Mutating a nanobody against a DUF4168 protein

The target was a DUF4168 domain-containing protein from Rhodobacterales: MPNAKMFTTALTALTIAVAPVATLPAMAQQSTAQAEISDTELDAFVVAFEDVIAIEQEYGTRLQDVTDEAEKQALINEAQAEITQAVEEAPDIEVDRYVEILEIAQADPDLQAKLTSRLQN

The starting nanobody (both chains are numbered sequentially): QVQLQESGGGLVQPGGSLRLSCSASGSLFTPIVMGWYRQALGKQRELVANITRGGRTRYIDSVKGRFTISRDNAKNMVYLQMNSLKPEDTAVYFCNALQLVFGKPFELEDYWGQGTQVTVSS

The predicted pose of the binder on its target:
């Protein structure tokens, strides 16, 4: 039986483009509205998220043999473009909404549980 | 505890075809991604193709147009149809299933079969 292996998801790659707002000067107060996220949106998010993970598997393989830093960076840029396109093409969810759900999920245990349940079934 | 079992490997002449099958058992969940990797002698294991629960597929360039991955979620099966086989396709082929780690949101765990040998004889 092969060893279990932890895999870093595109959550990290996509969220790199979204900085936490809380580190700005004290004047940048944002009301954190608990946006109601519908079952339809959760289903759409999960489909897009799974597509992103499949892209990460492909690029993980392509990157394992690359030693040149310029080539590595080019492949990372290509992966990010592929991920963006997959989310853009995903049915029933816009890219901005996908990113918003990712951000909310980082700090909302109830949303994490709803997404995890869908990803497990 | 997911167990993967491959079948369908063997010896084939260049230009021939093989169909690999993999069953996943012991999972309470349908894996979010299933796929095939291969490892040739002296090389690192590489992805060949993967497929999501919704049926979106990806292939490495060297097999596009020759290999087709498919999946039956009701039976937890994944298949790899390999056509126009070449000597460079010779490798051990491993079934892979990607699943969430129980109790840890957004953490993924790979499960692997024991592999099936594909040999394309010159």
């Amino acid at each position: 039986m092969p060893n279990a292996k932890m895999f870093t998801t595109a959550l990290t790659a996509l969220t790199i483009a979204v900085a936490p707002v809380a580190t700005l000067p004290a004047m940048a107060q944002q009301s954190t509205a608990q946006a109601e996220i519908s079952d339809t949106e959760l289903d759409a998010f999960v489909v897009a998220f799974e597509d992103v993970i499949a892209i990460e598997q492909e690029y993980g393989t392509r990157l394992q043999d690359v030693t040149d830093e310029a080539e590595k960076q080019a492949l990372i840029n290509e992966a990010q473009a592929e991920i963006t396109q997959a989310v853009e093409e995903a049915p029933d969810i816009e890219v901005d909404r996908y990113v918003e759900i990712l951000e909310i999920a980082q700090a909302d245990p109830d949303l994490q549980a709803k997404l995890t349940s869908r990803l497990q079934n | 505890q997911v167990q993967l079992q491959e079948s369908g490997g063997g010896l084939v002449q260049p230009g021939g075809s093989l169909r690999l099958s993999c069953s996943a058992s012991g999972s309470l969940f349908t894996p979010i991604v299933m796929g095939w990797y291969r490892q040739a002698l002296g090389k690192q294991r590489e992805l060949v193709a993967n497929i999501t629960r919704g049926g979106r597929t990806r292939y490495i360039d060297s097999v596009k147009g020759r290999f087709t991955i498919s999946r039956d979620n009701a039976k937890n099966m994944v298949y790899l149809q390999m056509n126009s086989l070449k000597p460079e396709d010779t490798a051990v082929y491993f079934c892979n299933a990607l699943q969430l780690v129980f109790g840890k949101p957004f953490e993924l765990e790979d499960y692997w079969g024991q592999g099936t040998q594909v040999t394309v004889s010159s």

All structures and binding outcomes here were computed by a prediction model, not measured.

1. According to the prediction, the F29L mutant bound about as well as the starting design. In CDR1, leucine rested against target Q120 just as phenylalanine had, suggesting that the ring offered nothing special. The starting sequence remained the working design.

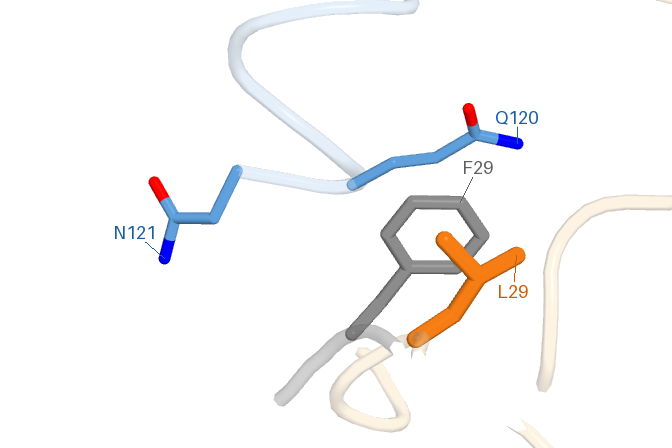
F29L beside target Q120 and N121, with the old side chain gray, the new one orange and target residues blue. Each close-up shows one of several predicted models, with close polar atoms joined by dashes; only those that persist from model to model count as bonds in the text.

2. The F29N mutant gained predicted affinity. Asparagine kept the contact with target Q120 and added a hydrogen bond to its backbone, which neither a phenylalanine nor a leucine side chain can make. That bond plausibly helped, and binder V33 also settled against target A54. F29N entered the working design.

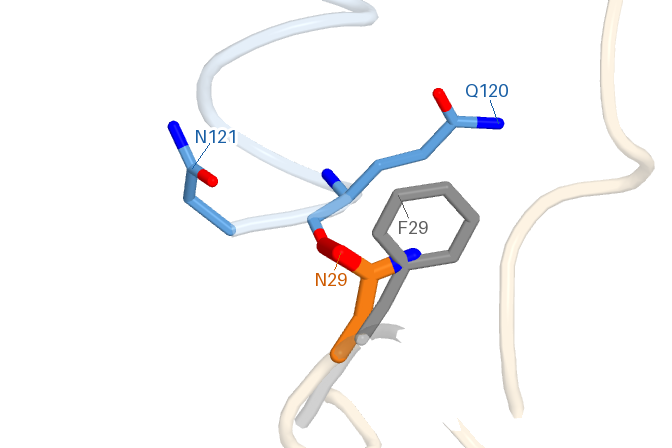
F29N beside target Q120 and N121.

3. For L100E, in CDR3, the computed verdict was an equivalent binder. Leucine had touched target T116, L119 and Q120, while glutamate gave up Q120 and hydrogen-bonded to T116. The trade appeared even, and leucine stayed.

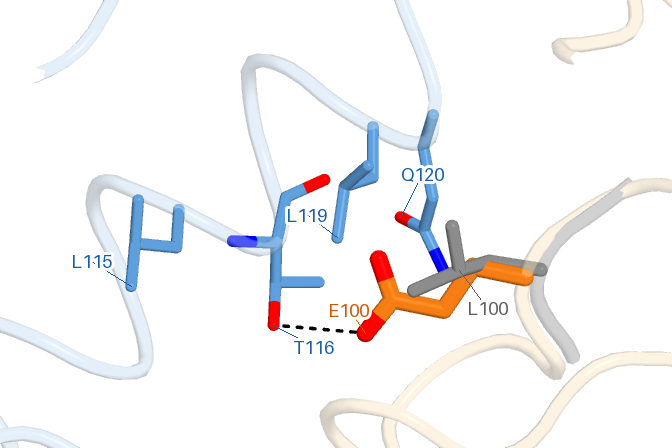
L100E with target L115, T116, L119 and Q120.

4. N29S+R53L+L108P against the working design gave a large predicted advantage to the working design. The mutant could not be placed reliably on the target. It lacked the N29 side chain that bonded to target Q120, the CDR3 leucine that met target I53, and the CDR2 arginine that formed a salt bridge with target E50 and hydrogen bonds to the backbone of R118 and N121. Any of these losses could have mattered.

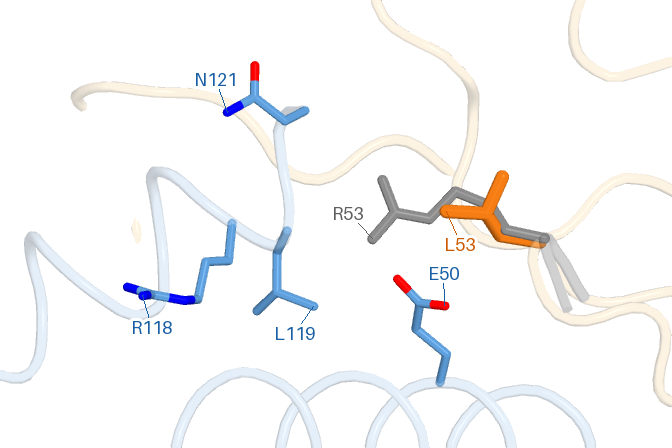
R53L laid onto the earlier design's pose, with target E50, R118, L119 and N121.

5. Y111M did essentially nothing to modelled binding. The CDR3 tyrosine had leaned on target P2, whereas methionine found no lasting partner, so that contact seemed dispensable. The mutation was not kept.

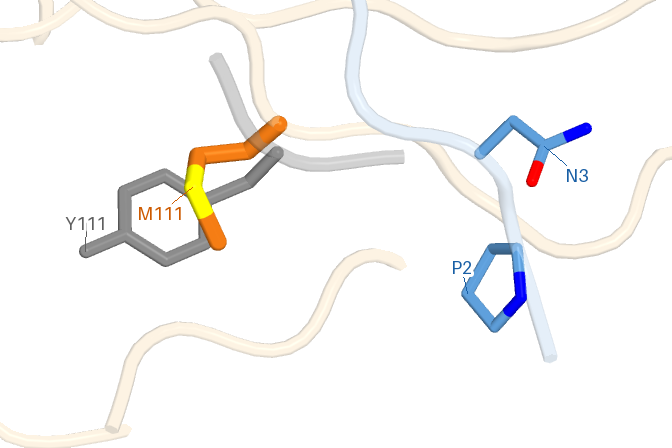
Y111M near target P2 and N3.

6. The prediction had T52D binding far worse than the working design. In CDR2, threonine had only grazed target E50, D51 and A54, and with aspartate no dependable arrangement emerged. A negative charge beside those acidic residues probably caused repulsion.

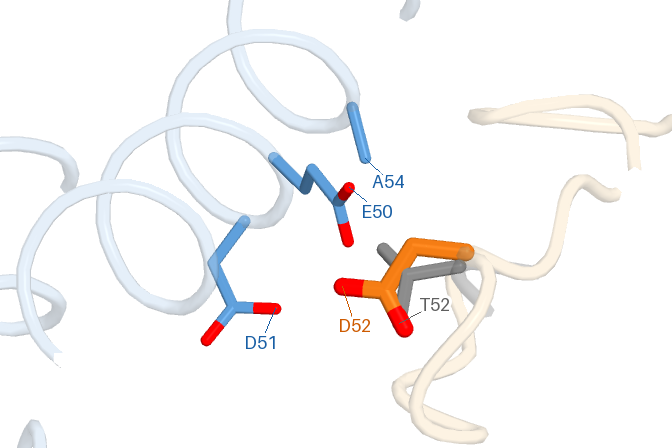
T52D laid onto the earlier design's pose, with target E50, D51 and A54.

7. The L100R mutant lost predicted affinity. Arginine still met target L119 and Q120 but exchanged T116 for F49. Binder F106 moved from target L115 and L119 to F49 and L102, and binder Y37 left target Q57. The long, charged side chain may have disturbed the seating of CDR3.

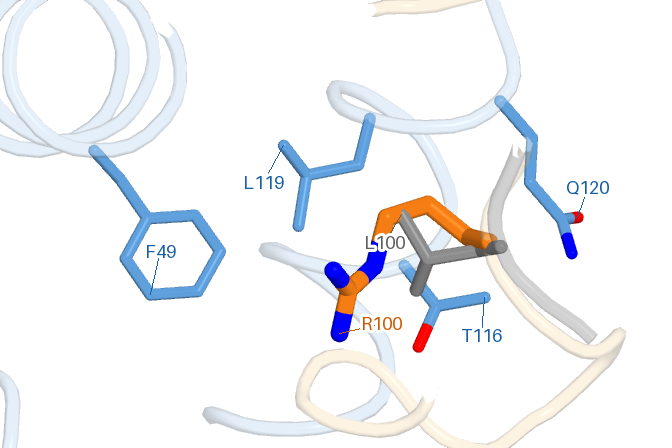
L100R with target F49, T116, L119 and Q120.

8. For V33Q, the modelled verdict was an impaired binder. The CDR1 valine had sat against target A54, but the mutant docked differently, with glutamine hydrogen-bonding to target D96. The longer, polar side chain perhaps fitted poorly in the original spot.

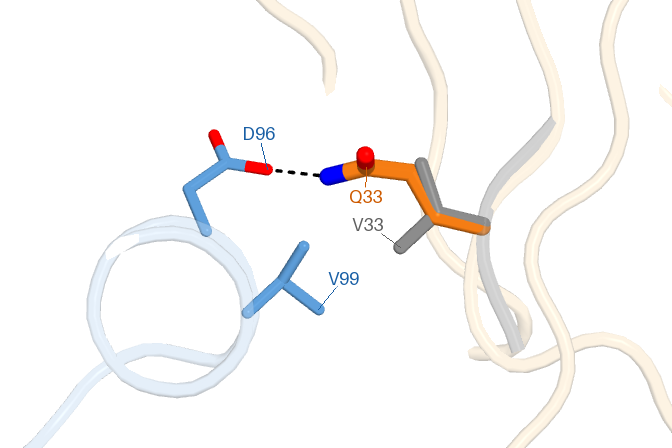
V33Q with target D96 and V99, the old binder laid onto the new pose.

9. L108Y against the working design was a tie in predicted binding. This CDR3 position swapped target I53 for T8. Binder F106 gained target F49 but lost L115 and L119, and binder Y37 lost target Q57. The larger ring seemed to rearrange contacts without net benefit, so leucine stayed.

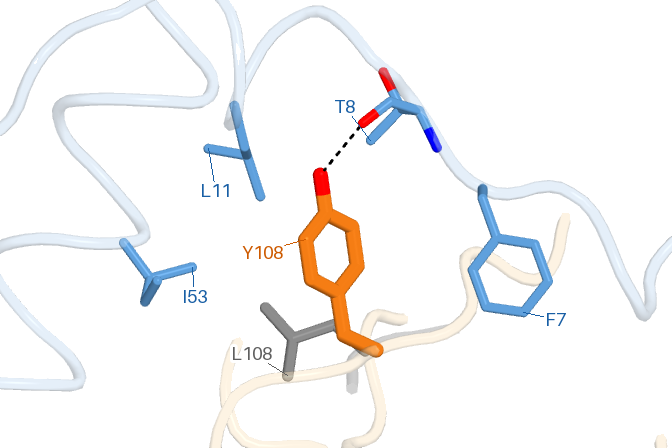
L108Y with target F7, T8, L11 and I53.

10. What T52R did to computed binding was reduce it. Arginine pressed against target E50, D51 and A54, which threonine had merely brushed, and formed a salt bridge with D51. However, binder N50 lost its hydrogen bonds to target Q57 and the A54 backbone, and binder Y37 also left Q57. The charge suited this acidic patch, but the bulk apparently cost its neighbors more than the bridge was worth.

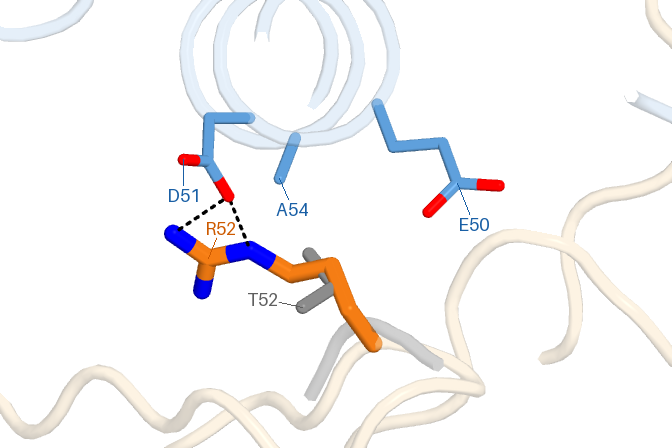
T52R with target E50, D51 and A54.

11. According to the model, R58Y bound far worse than the working design. The CDR2 arginine had lain across target A54 and I55 and formed salt bridges with E58 and E82. Tyrosine cannot supply that positive charge, a likely reason the mutant found no convincing placement.

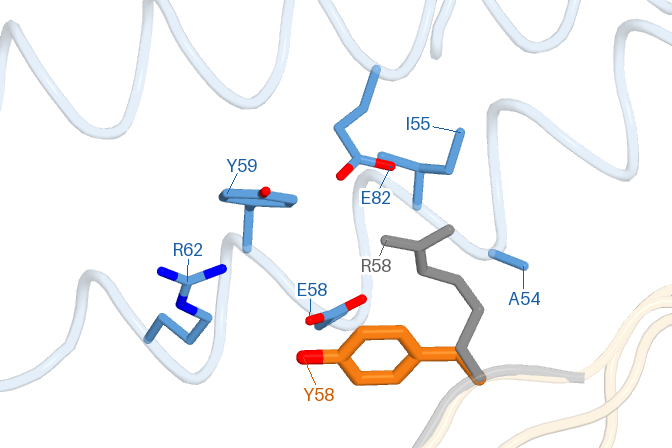
R58Y laid onto the earlier design's pose, with target A54, I55, E58, Y59, R62 and E82.

12. The V33Q+L100N+G103L mutant lost a great deal of predicted affinity, and its position on the target was uncertain. Binder V33 had touched target A54, and L100 the helix around target L119, while G103 in CDR3 had no stable contact. V33Q had already hurt alone and probably contributed, but the roles of the other mutations could not be separated.

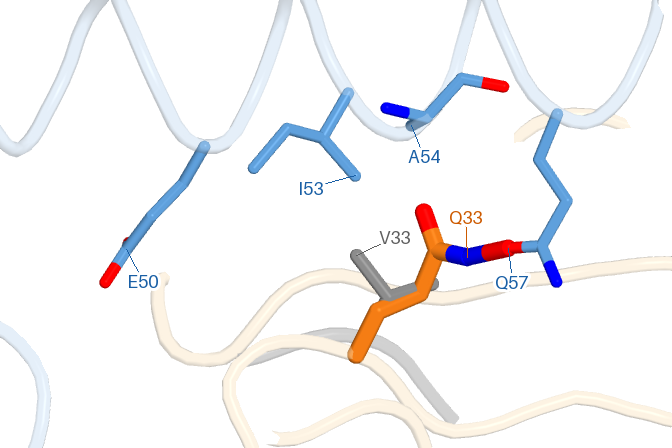
V33Q with target E50, I53, A54 and Q57.

13. For N29Y+R56T+L108F, the predicted verdict was a weaker binder. The nanobody sat differently, with position 29 moving from target Q120 to Q80, and position 108 from target I53 to E103. In CDR2, threonine made no lasting contact where R56 had formed a salt bridge with target D51. Losing that bridge or the N29 hydrogen bond may have unsettled the original arrangement.

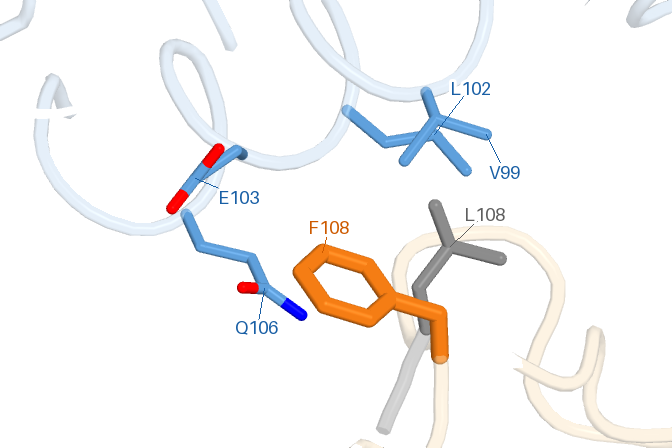
L108F with target V99, L102, E103 and Q106, the old binder laid onto the new pose.

14. F106I and the working design came out level in modelled binding. The CDR3 phenylalanine had reached target L11, A105, Q112, L115 and L119, whereas the smaller isoleucine met only A105 and Q106. The nanobody shifted, and binder T30 gained hydrogen bonds to target N121 and the L119 backbone, possibly offsetting the lost packing. Phenylalanine was retained.

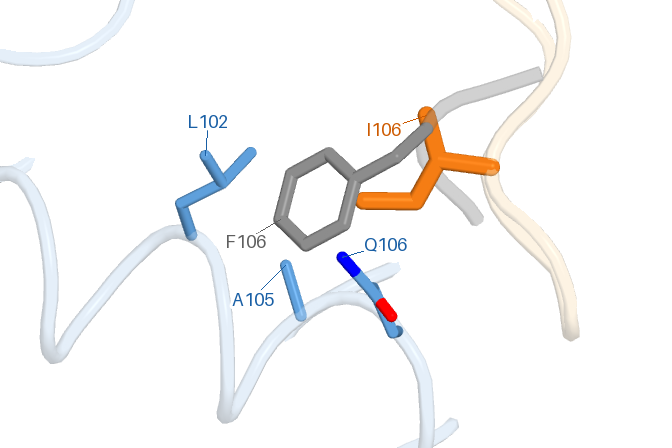
F106I with target L102, A105 and Q106, the old binder laid onto the new pose.

15. What L100A did to predicted binding was improve it greatly. Alanine gave up target T116 but still touched L119, and its backbone hydrogen-bonded to Q120. Binder V33, Q44 and P105 gained contacts with target I53, Q64 and L115, respectively, although binder F106 left L119. Since glutamate had tied and arginine had hurt, a small side chain plausibly let the loop sit closer to the helix. L100A joined F29N in the working design.

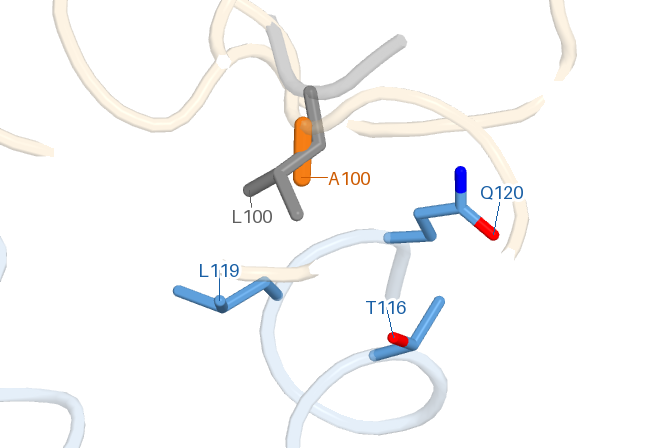
L100A with target T116, L119 and Q120.

16. I32F+E107N+D110Y was predicted to bind worse than the new working design. In CDR1, phenylalanine kept isoleucine's contacts with target E50 and L119 and added I53, while binder V33 lost I53, perhaps through crowding. Binder R53 and P105 also lost their packing against target L119 and L115, respectively. In CDR3, E107 and D110 had only skimmed the target's N-terminal stretch; N107 made no stable contact, and Y110 just brushed target M6, F7 and Q57. No single mutation could be blamed.

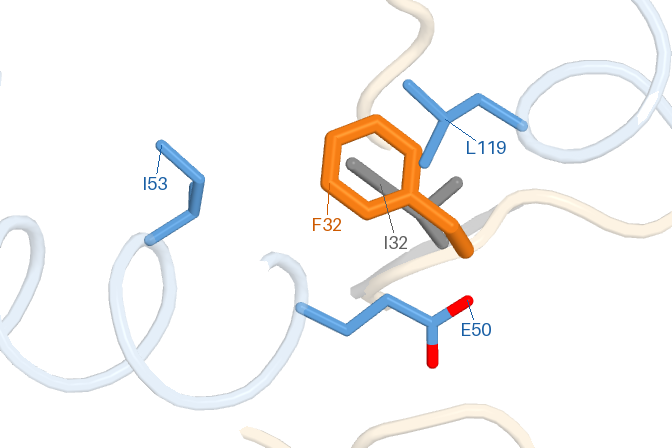
I32F with target E50, I53 and L119.

17. The P31F+L98K+G103P mutant gained computed affinity. In CDR3, lysine kept leucine's contact with target Q57 and also reached I53. Proline made a backbone hydrogen bond to target T116, which glycine had hardly met, and may have stiffened the loop. Position 31 in CDR1 had no lasting contact before or after, though neighboring T30 gained a backbone hydrogen bond with target Q120. Binder F102 also came against target T116. The three mutations were carried forward, their individual effects unresolved.

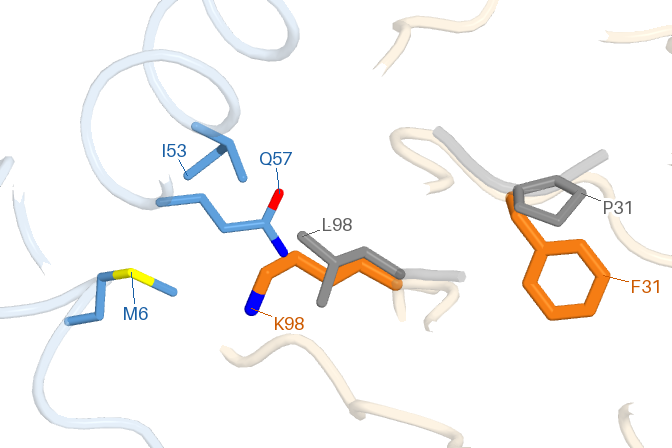
L98K and P31F with target M6, I53 and Q57.

The best design overall was F29N+P31F+L98K+L100A+G103P, with a confidently modelled interface and far better predicted binding than the start: QVQLQESGGGLVQPGGSLRLSCSASGSLNTFIVMGWYRQALGKQRELVANITRGGRTRYIDSVKGRFTISRDNAKNMVYLQMNSLKPEDTAVYFCNAKQAVFPKPFELEDYWGQGTQVTVSS

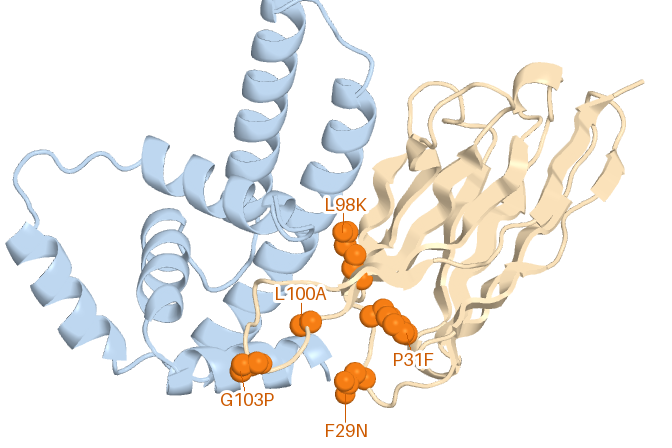
The final complex, with the target pale blue, the binder pale orange and side chains that differ from the start as orange spheres.

For this target, the predictions favored positive charge in CDR2, with binder R53, R56 and R58 facing target E50, D51 and the E58/E82 pair, respectively. The evidence was clearest for R58, the only one changed alone. Nearby, they favored compact side chains at binder V33 and T52. In the final model, polar Y37, N50 and N96 of the binder hydrogen-bonded to target Q57, while framework Q44, R45 and L47 held the stretch from there to target D65.

Along the target's C-terminal helix, the predictions favored asparagine at binder position 29 and, above all, a small alanine at 100. Binder F31, K98 and P103 were favored as a set. Binder I32, P105, F106 and L108 supplied hydrophobic packing, with isoleucine tolerated at 106 and tyrosine at 108.

The predictions argued against removing the CDR2 arginines, placing aspartate or arginine at binder position 52, glutamine at 33, or arginine at 100. A new salt bridge or hydrogen bond brought no predicted gain in the mutants where it came with the loss of the N50 hydrogen bonds or a different docking arrangement.